# Designing a minibinder against a nematode Atg8 protein

The binder covers a surface of the target, an Atg8-family autophagy protein from Rhabditida, formed by its N-terminal loop, first two helices and a neighbouring strand. Charged side chains there surround small nonpolar patches.

Target sequence: MSLPGYAPTFKERKSFEIRKRNALEILQTHPDKIPIIIERYENERHLPLIDRCKFLVPNHVTIGDLMQIIRRRLNLHHEQSFFLMINEKSIFSISTPISSVYLNERDDDGFLYIVYTSQPAFG

Starting binder, 68 residues with three helices: GLSPAEAEERRARNLANNAIAFVDPALAYRLWDEFREKMRREFGTPPSPMDEAADDEFSRFFAERVRQ

Computed backbone of the complex, before any changes:
């Protein structure tokens, strides 16, 4: 099975200073939402590229809700599973609000970076 | 996705832009403001902060202005 196409990452597309300004503008205009960058694991072989990387989610959205959002955007077959990683850590609690994750794991540029992968953390 | 040649071209441009913006953040801010003004003049509004197509347009704008 060939890999889906290639696209540069958000950090490859924009410098830190511009990403920081971007996140600040989002938070000023949408203070009740969490700015997220969702990207495919670099070495992923089975899951398709997501069609966009910037997402805004309301404060109440959980990890589990986000996984359902990603599943819909990727149009995954019901047999396909995937995992989320944030700062190289696997996500275990689906009930955790994204707002709580944002407070602890956001990047210095102001975005929360989430990576999806078909591989479990062990590989 | 992009063809391999197109992807490499974008990667190289973005890398060069990011290096320049790192050493001269004030230039990066000025060029971003200029880009937003250009888009306002041409399309009636600056791009939405969620508009990903604008990211590539800015990348091209940045590279062109640095060459000047």
């Amino acid at each position: 099975m060939s890999l889906p196409g290639y696209a540069p990452t958000f950090k490859e597309r924009k410098s830190f200073e511009i990403r920081k300004r971007n996140a600040l503008e989002i938070l000023q205009t949408h203070p009740d939402k969490i700015p997220i960058i969702i990207e495919r694991y670099e070495n992923e072989r089975h899951l398709p590229l997501i069609d966009r990387c910037k997402f805004l989610v309301p404060n109440h959205v959980t990890i589990g809700d986000l996984m359902q959002i990603i599943r819909r955007r990727l149009n995954l077959h019901h047999e396909q599973s995937f995992f989320l990683m944030i700062n190289e850590k696997s996500i275990f609690s689906i009930s955790t609000p994204i707002s709580s994750v944002y407070l602890n794991e956001r990047d210095d540029d102001g975005f929360l970076y989430i990576v999806y992968t078909s591989q479990p953390a062990f590989g | 996705g992009l063809s391999p040649a197109e992807a490499e071209e974008r990667r190289a441009r973005n890398l060069a832009n990011n290096a320049i913006a790192f050493v001269d953040p004030a230039l990066a801010y000025r060029l971003w403001d200029e880009f937003r003004e250009k888009m306002r003049r041409e399309f009636g509004t600056p791009p939405s902060p969620m508009d990903e197509a604008a990211d590539d347009e800015f990348s091209r704008f940045f590279a062109e202005r640095v060459r000047q």

Every structure and outcome here reflects a computational prediction of the interface, with nothing measured in a lab. Each variant makes replacements in the best binder so far, the incumbent, and is compared with it.

## 1. Arg11Leu

Arg11Leu decreases predicted affinity. In the binder's first helix, Arg11 forms a salt bridge with target Glu12. Leucine has no charge to offer, which may be why the variant has no reliable placement on the target.

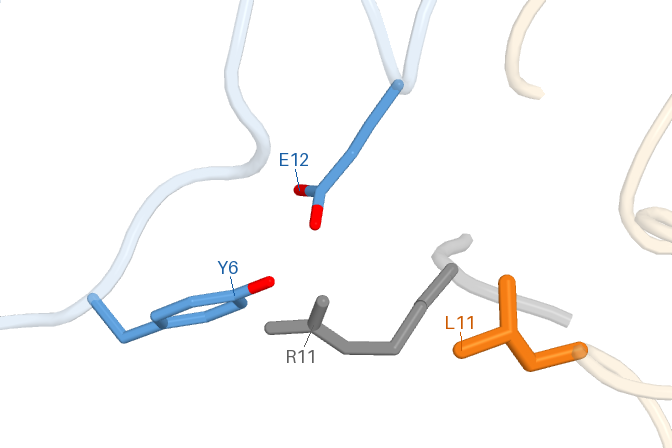
Arg11Leu overlaid on the incumbent's pose, with the old side chain gray, the new one orange and target Tyr6 and Glu12 blue. The close-ups each come from a single predicted structure, whose polar contacts are dashed; the text goes by what most predictions agree on, which may be fewer bonds.

## 2. Pro25Asn

Pro25Asn gives a poorer predicted binder. Pro25 only grazes target Glu17, so contacts hardly explain why docking becomes uncertain. Proline's rigid backbone may help set up the binder's second helix.

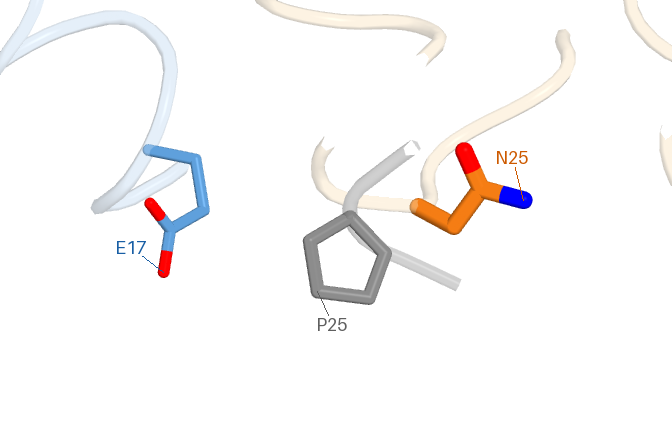
Pro25Asn overlaid on the incumbent's pose, beside target Glu17.

## 3. Asn18Arg

With Asn18Arg, predicted affinity is lower. From the first helix, Asn18 hydrogen-bonds to the backbone of target Lys11, Glu12 and Ser15. Such bonds need precise spacing, which the much longer arginine probably misses, and no convincing complex emerges.

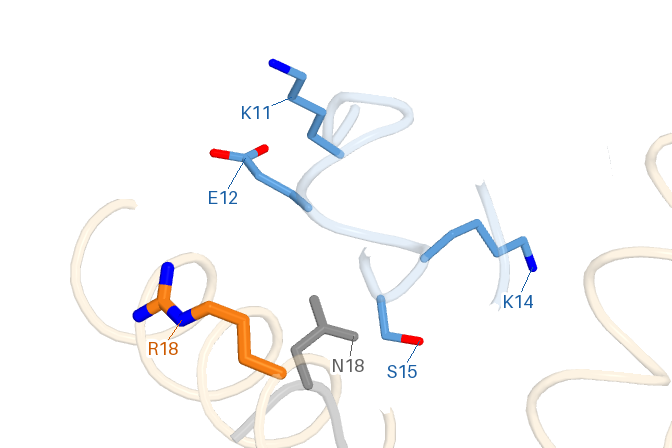
Asn18Arg near target Lys11, Glu12, Lys14 and Ser15.

## 4. Pro49Trp

Predicted affinity decreases with Pro49Trp. This binder loop proline rests against target Glu25 and Ile26, while its backbone hydrogen-bonds to target Asn22 and Lys54. The variant's placement is uncertain, perhaps because tryptophan both crowds the site and loosens the loop.

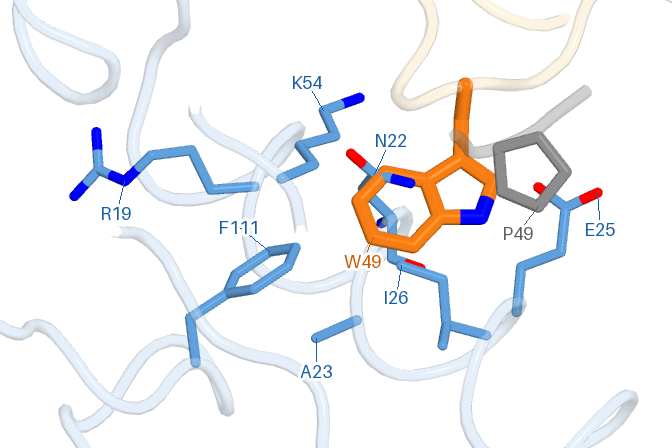
Pro49Trp overlaid on the incumbent's pose, near target Asn22, Glu25, Ile26 and Lys54.

## 5. Glu52Pro

Glu52Pro is a poorer predicted binder. In the third helix, Glu52 makes salt bridges with target Arg13 and Arg52 and hydrogen-bonds to the backbone of target Cys53 and Lys54. Proline removes the carboxylate and may distort the helix. Either could explain the unresolved binding mode.

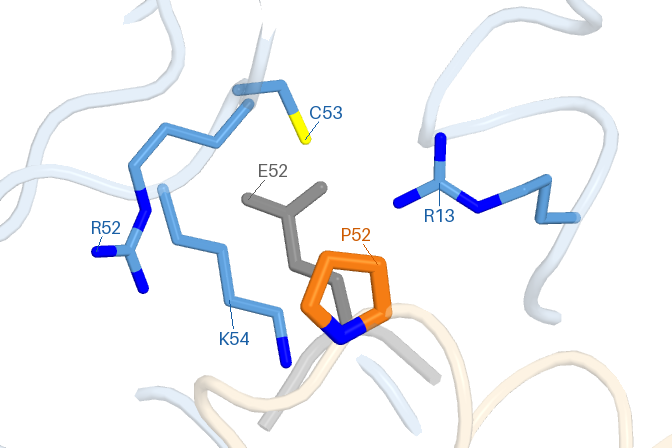
Glu52Pro overlaid on the incumbent's pose, with target Arg13, Arg52, Cys53 and Lys54.

## 6. Arg11Gln

Arg11Gln lowers predicted affinity and leaves the docking in doubt. Glutamine is polar but, like leucine, cannot form a salt bridge with target Glu12. Together these variants suggest that the starting binder benefits from positive charge here.

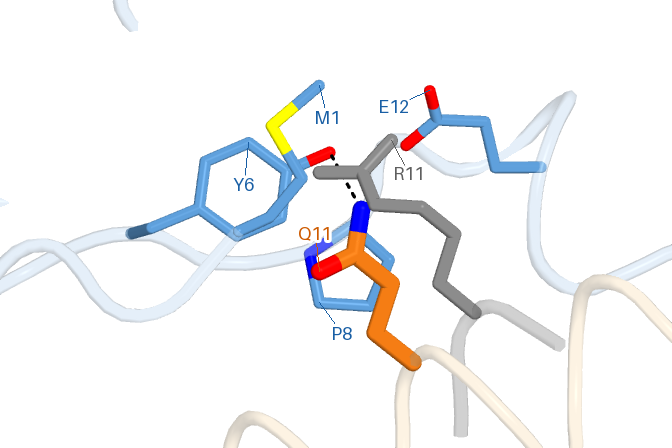
Arg11Gln near target Met1, Tyr6, Pro8 and Glu12.

## 7. Glu52Met

Predicted affinity is lower with Glu52Met, and no dependable complex appears. Methionine suits a helix and has similar reach to glutamate, so the likely loss is the carboxylate's pairing with the target's arginines and strand backbone.

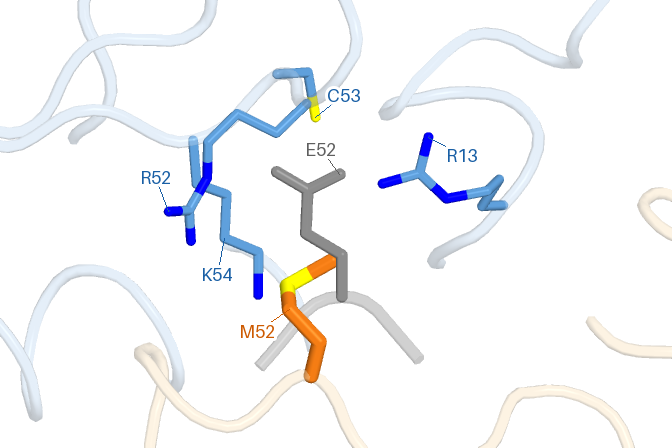
Glu52Met overlaid on the incumbent's pose, beside target Arg13, Arg52, Cys53 and Lys54.

## 8. Phe58Met

Phe58Met makes a poorer predicted binder, with uncertain placement. Phe58, in the third helix, has no consistent target contact in the incumbent, so the interface offers no clear explanation. The ring may support the binder's own fold.

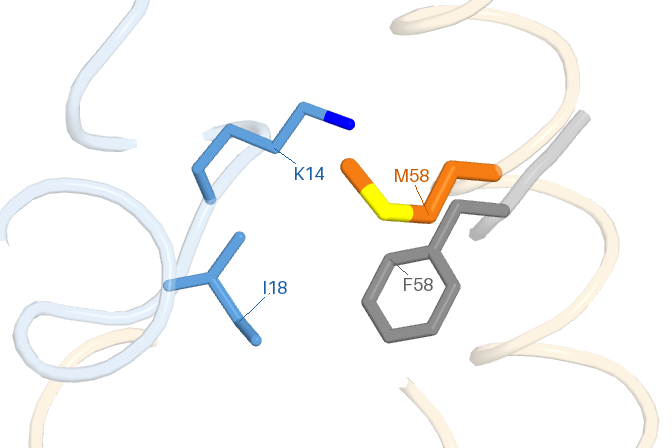
Phe58Met near target Lys14 and Ile18.

## 9. Asn18Gly and Glu52Asp

Together, Asn18Gly and Glu52Asp decrease predicted affinity. Glycine removes the amide that bonds to the target backbone, while aspartate keeps glutamate's charge but shortens its reach. Either could account for the unreliable docking. The starting binder remains the incumbent.

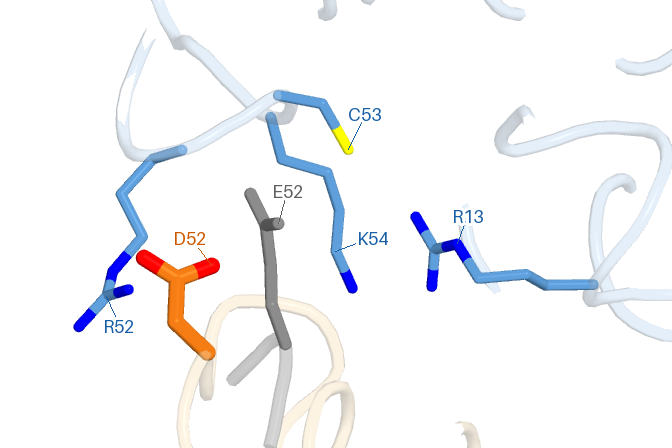
Glu52Asp with target Arg13, Arg52, Cys53 and Lys54.

## 10. Asn14Tyr

Asn14Tyr increases predicted affinity and is carried forward. In the first helix, Asn14 hydrogen-bonds to the backbone of target Glu12 and lies against target Glu12 and Arg13. Tyrosine gives up the bond but extends the packing to target Pro8.

Aromatic rings often sit well against proline. That plausibly outweighs the losses elsewhere: binder Arg10 leaves target Pro8, and binder Glu52 loses its salt bridge with target Arg52.

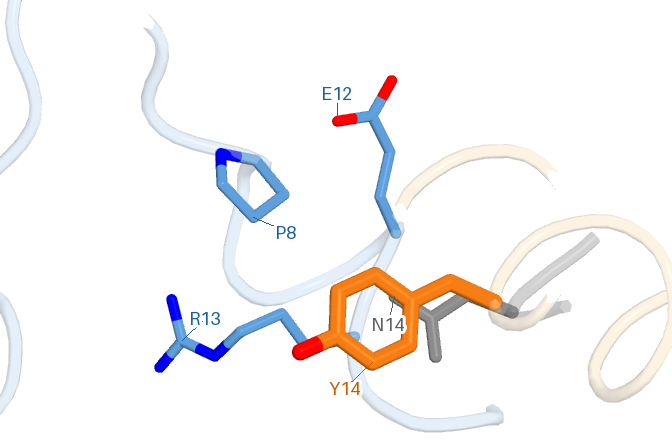
Asn14Tyr beside target Pro8, Glu12 and Arg13.

## 11. Leu2Phe and Trp32Glu

Combining Leu2Phe with Trp32Glu sharply decreases predicted affinity. In the incumbent, Leu2 in the N-terminal loop just brushes target Tyr6, and Trp32 in the second helix leans on target Ile18. The variant yields no trustworthy complex, and this comparison cannot separate the two replacements.

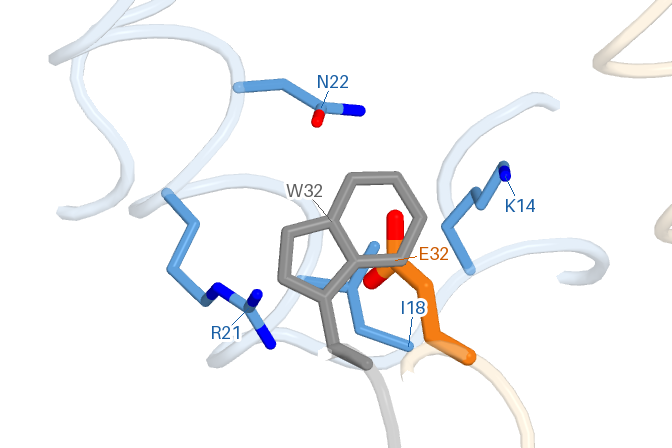
Trp32Glu near target Lys14, Ile18, Arg21 and Asn22.

## 12. Tyr29Arg and Pro49Val

Tyr29Arg with Pro49Val gives a much poorer predicted binder that cannot be placed reliably. Tyr29, in the second helix, lies across target Glu17 and Arg21, while Pro49 fits against target Asn22, Glu25 and Ile26. Arginine might repel target Arg21, and valine might reshape the binder's loop.

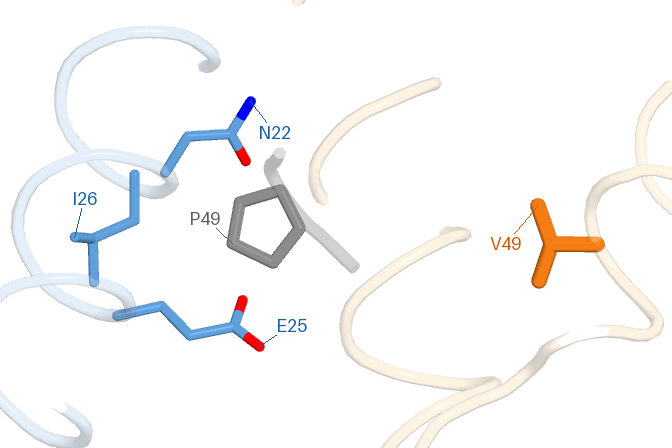
Pro49Val overlaid on the incumbent's pose, near target Asn22, Glu25 and Ile26.

## 13. Leu15Ala and Trp32Glu

With Leu15Ala and Trp32Glu, predicted affinity is much higher, and both join the incumbent. Glu32 keeps tryptophan's contact with target Ile18 and adds a salt bridge to target Arg21 and a hydrogen bond to target Asn22. Binder Ala28 also gains contact with target Ile18, and binder Asp51 gains a backbone hydrogen bond to target Lys54.

Glutamate looks well matched to this patch, but Trp32Glu is also in variant 11, so it cannot take sole credit. Binder position 15, in the first helix, has no consistent target contact before or after, so any effect there is probably indirect.

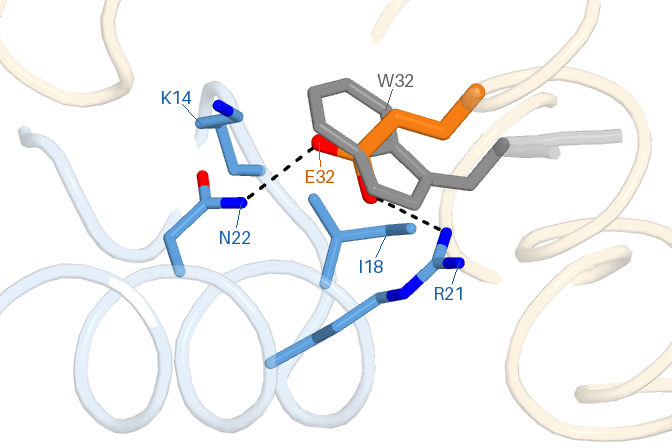
Trp32Glu among target Lys14, Ile18, Arg21 and Asn22.

## 14. Arg10Lys and Met50Arg

Predicted affinity decreases steeply with Arg10Lys and Met50Arg, and the binding mode becomes unclear. Arg10, in the first helix, only skims target Tyr6, whereas loop residue Met50 nestles among target Ile26, Lys54, Phe55 and Leu56. A positive charge in that largely nonpolar site is the likelier problem, although neither replacement is tested alone.

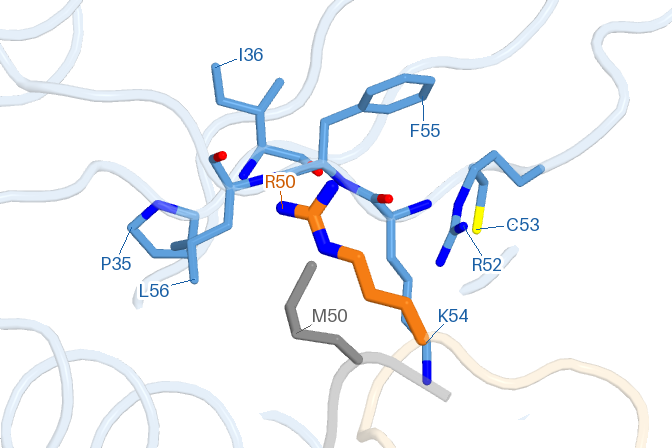
Met50Arg overlaid on the incumbent's pose, near target Arg52, Lys54, Phe55 and Leu56.

## 15. Glu8Ala

Glu8Ala leaves predicted affinity about the same and is not kept. Neither side chain at this first-helix position steadily touches the target. The backbone bond from binder Asp51 to target Lys54 disappears, apparently at little cost.

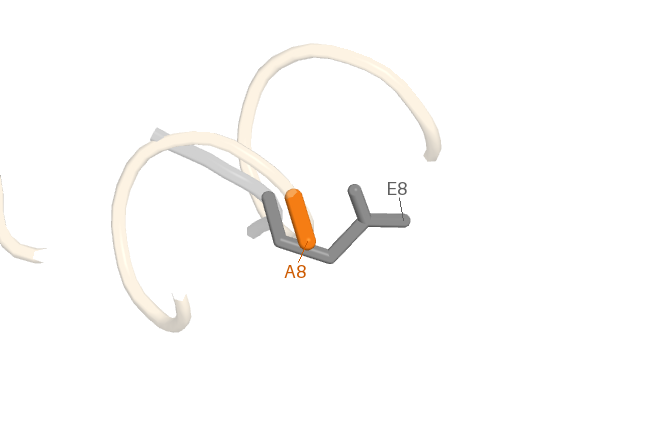
Glu8Ala, with no target residue close enough to draw.

## 16. Leu2Phe

Leu2Phe gives a better predicted binder and becomes the incumbent. Both side chains contact target Tyr6, but phenylalanine may pack better against that aromatic ring. The gain comes despite losing binder Asp51's backbone bond to target Lys54.

This design differs from variant 11 only by Leu15Ala. In this background, then, alanine matters greatly to the prediction, for reasons the contacts do not reveal.

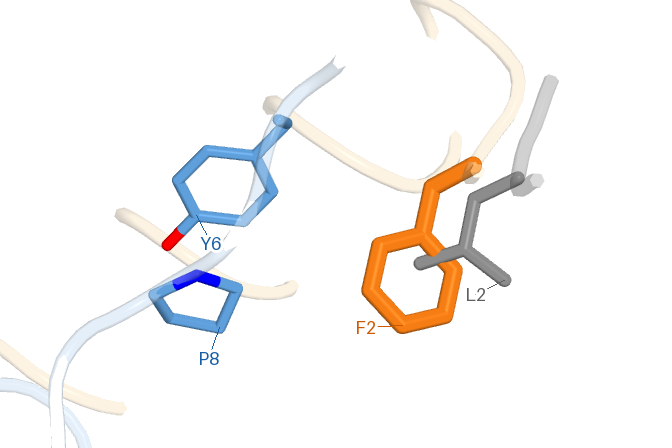
Leu2Phe beside target Tyr6 and Pro8.

## 17. Tyr14Leu

Predicted affinity is much lower with Tyr14Leu. Leucine still touches target Pro8, Glu12 and Arg13, but binder Phe2 and Arg10 both lose target Tyr6. Binder Arg10 shifts to target Pro8, and binder Asn18 regains a bond to the backbone of target Lys11. Tyrosine's broad, flat ring may organize this end of the interface better than leucine or asparagine does.

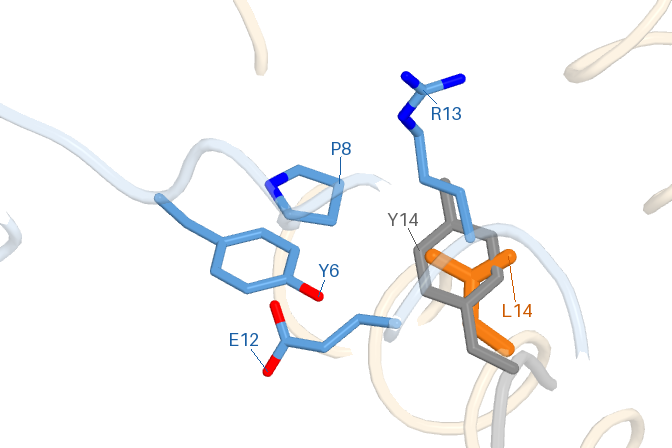
Tyr14Leu near target Tyr6, Pro8, Glu12 and Arg13.

## 18. Met50Tyr

Met50Tyr greatly decreases predicted affinity. Tyrosine keeps contact with target Lys54 but loses target Ile26, Phe55 and Leu56. Binder Pro49 also comes away from target Asn22, Glu25 and Ile26, and a restored salt bridge between binder Arg11 and target Glu12 does not compensate. The rigid ring probably cannot fit where flexible methionine does, displacing the loop.

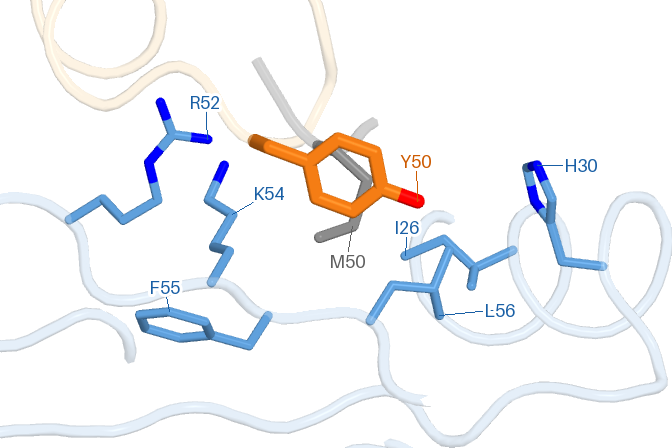
Met50Tyr near target Ile26, Lys54, Phe55 and Leu56.

## 19. Met50Glu and Glu52Phe

Met50Glu plus Glu52Phe makes a far poorer predicted binder, without a credible docked structure. The pair puts charge where Met50 meets nonpolar target side chains, and a nonpolar ring where Glu52 bonds to the backbone of target Cys53 and Lys54. Either mismatch could be responsible.

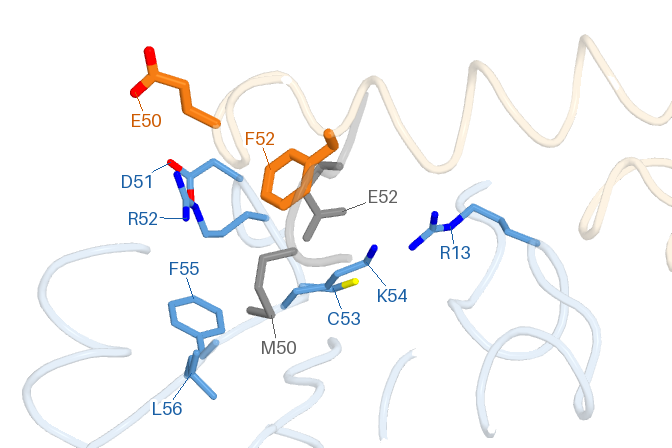
Met50Glu and Glu52Phe overlaid on the incumbent's pose, with target Arg13 and Asp51 through Leu56.

## What this target wants from a binder

The best design is variant 16, which carries Leu2Phe, Asn14Tyr, Leu15Ala and Trp32Glu. Its predicted affinity is much higher than the starting binder's, and its interface is modelled with confidence.

Final sequence: GFSPAEAEERRARYAANNAIAFVDPALAYRLEDEFREKMRREFGTPPSPMDEAADDEFSRFFAERVRQ

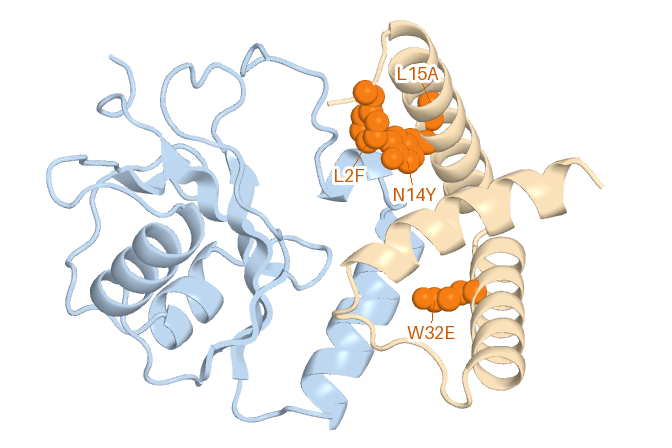
The final complex, with the target pale blue, the binder pale orange and side chains that differ from the start as orange spheres.

At the target's N-terminal loop, the predictions favor aromatic binder residues: Phe2 against target Tyr6, and Tyr14 over target Pro8. Nearby they favor keeping binder Arg11 and the short amide of Asn18, which bonds to the target backbone.

Along the target's second helix, the favored design matches charges. Binder Glu32 and Asp33 pair with target Arg21, binder Arg36 pairs with target Glu25, and binder Tyr29 hydrogen-bonds to target Glu17. Glu32 appears in better predicted binders only alongside Ala15, so keep them together.

Around the target's strand, the predictions favor binder Pro49 for shape, flexible nonpolar Met50 for packing, and Glu52 for hydrogen bonds to the backbone. Binder Asp55, never varied, pairs with target Arg13, Lys14 and Lys54.

The predictions argue against bulky rings at binder positions 49 and 50, against removing Glu52's carboxylate, and probably against charge at position 50. They also favor keeping binder Pro25 and Phe58, whose sparse starting contacts understate the cost of replacing them.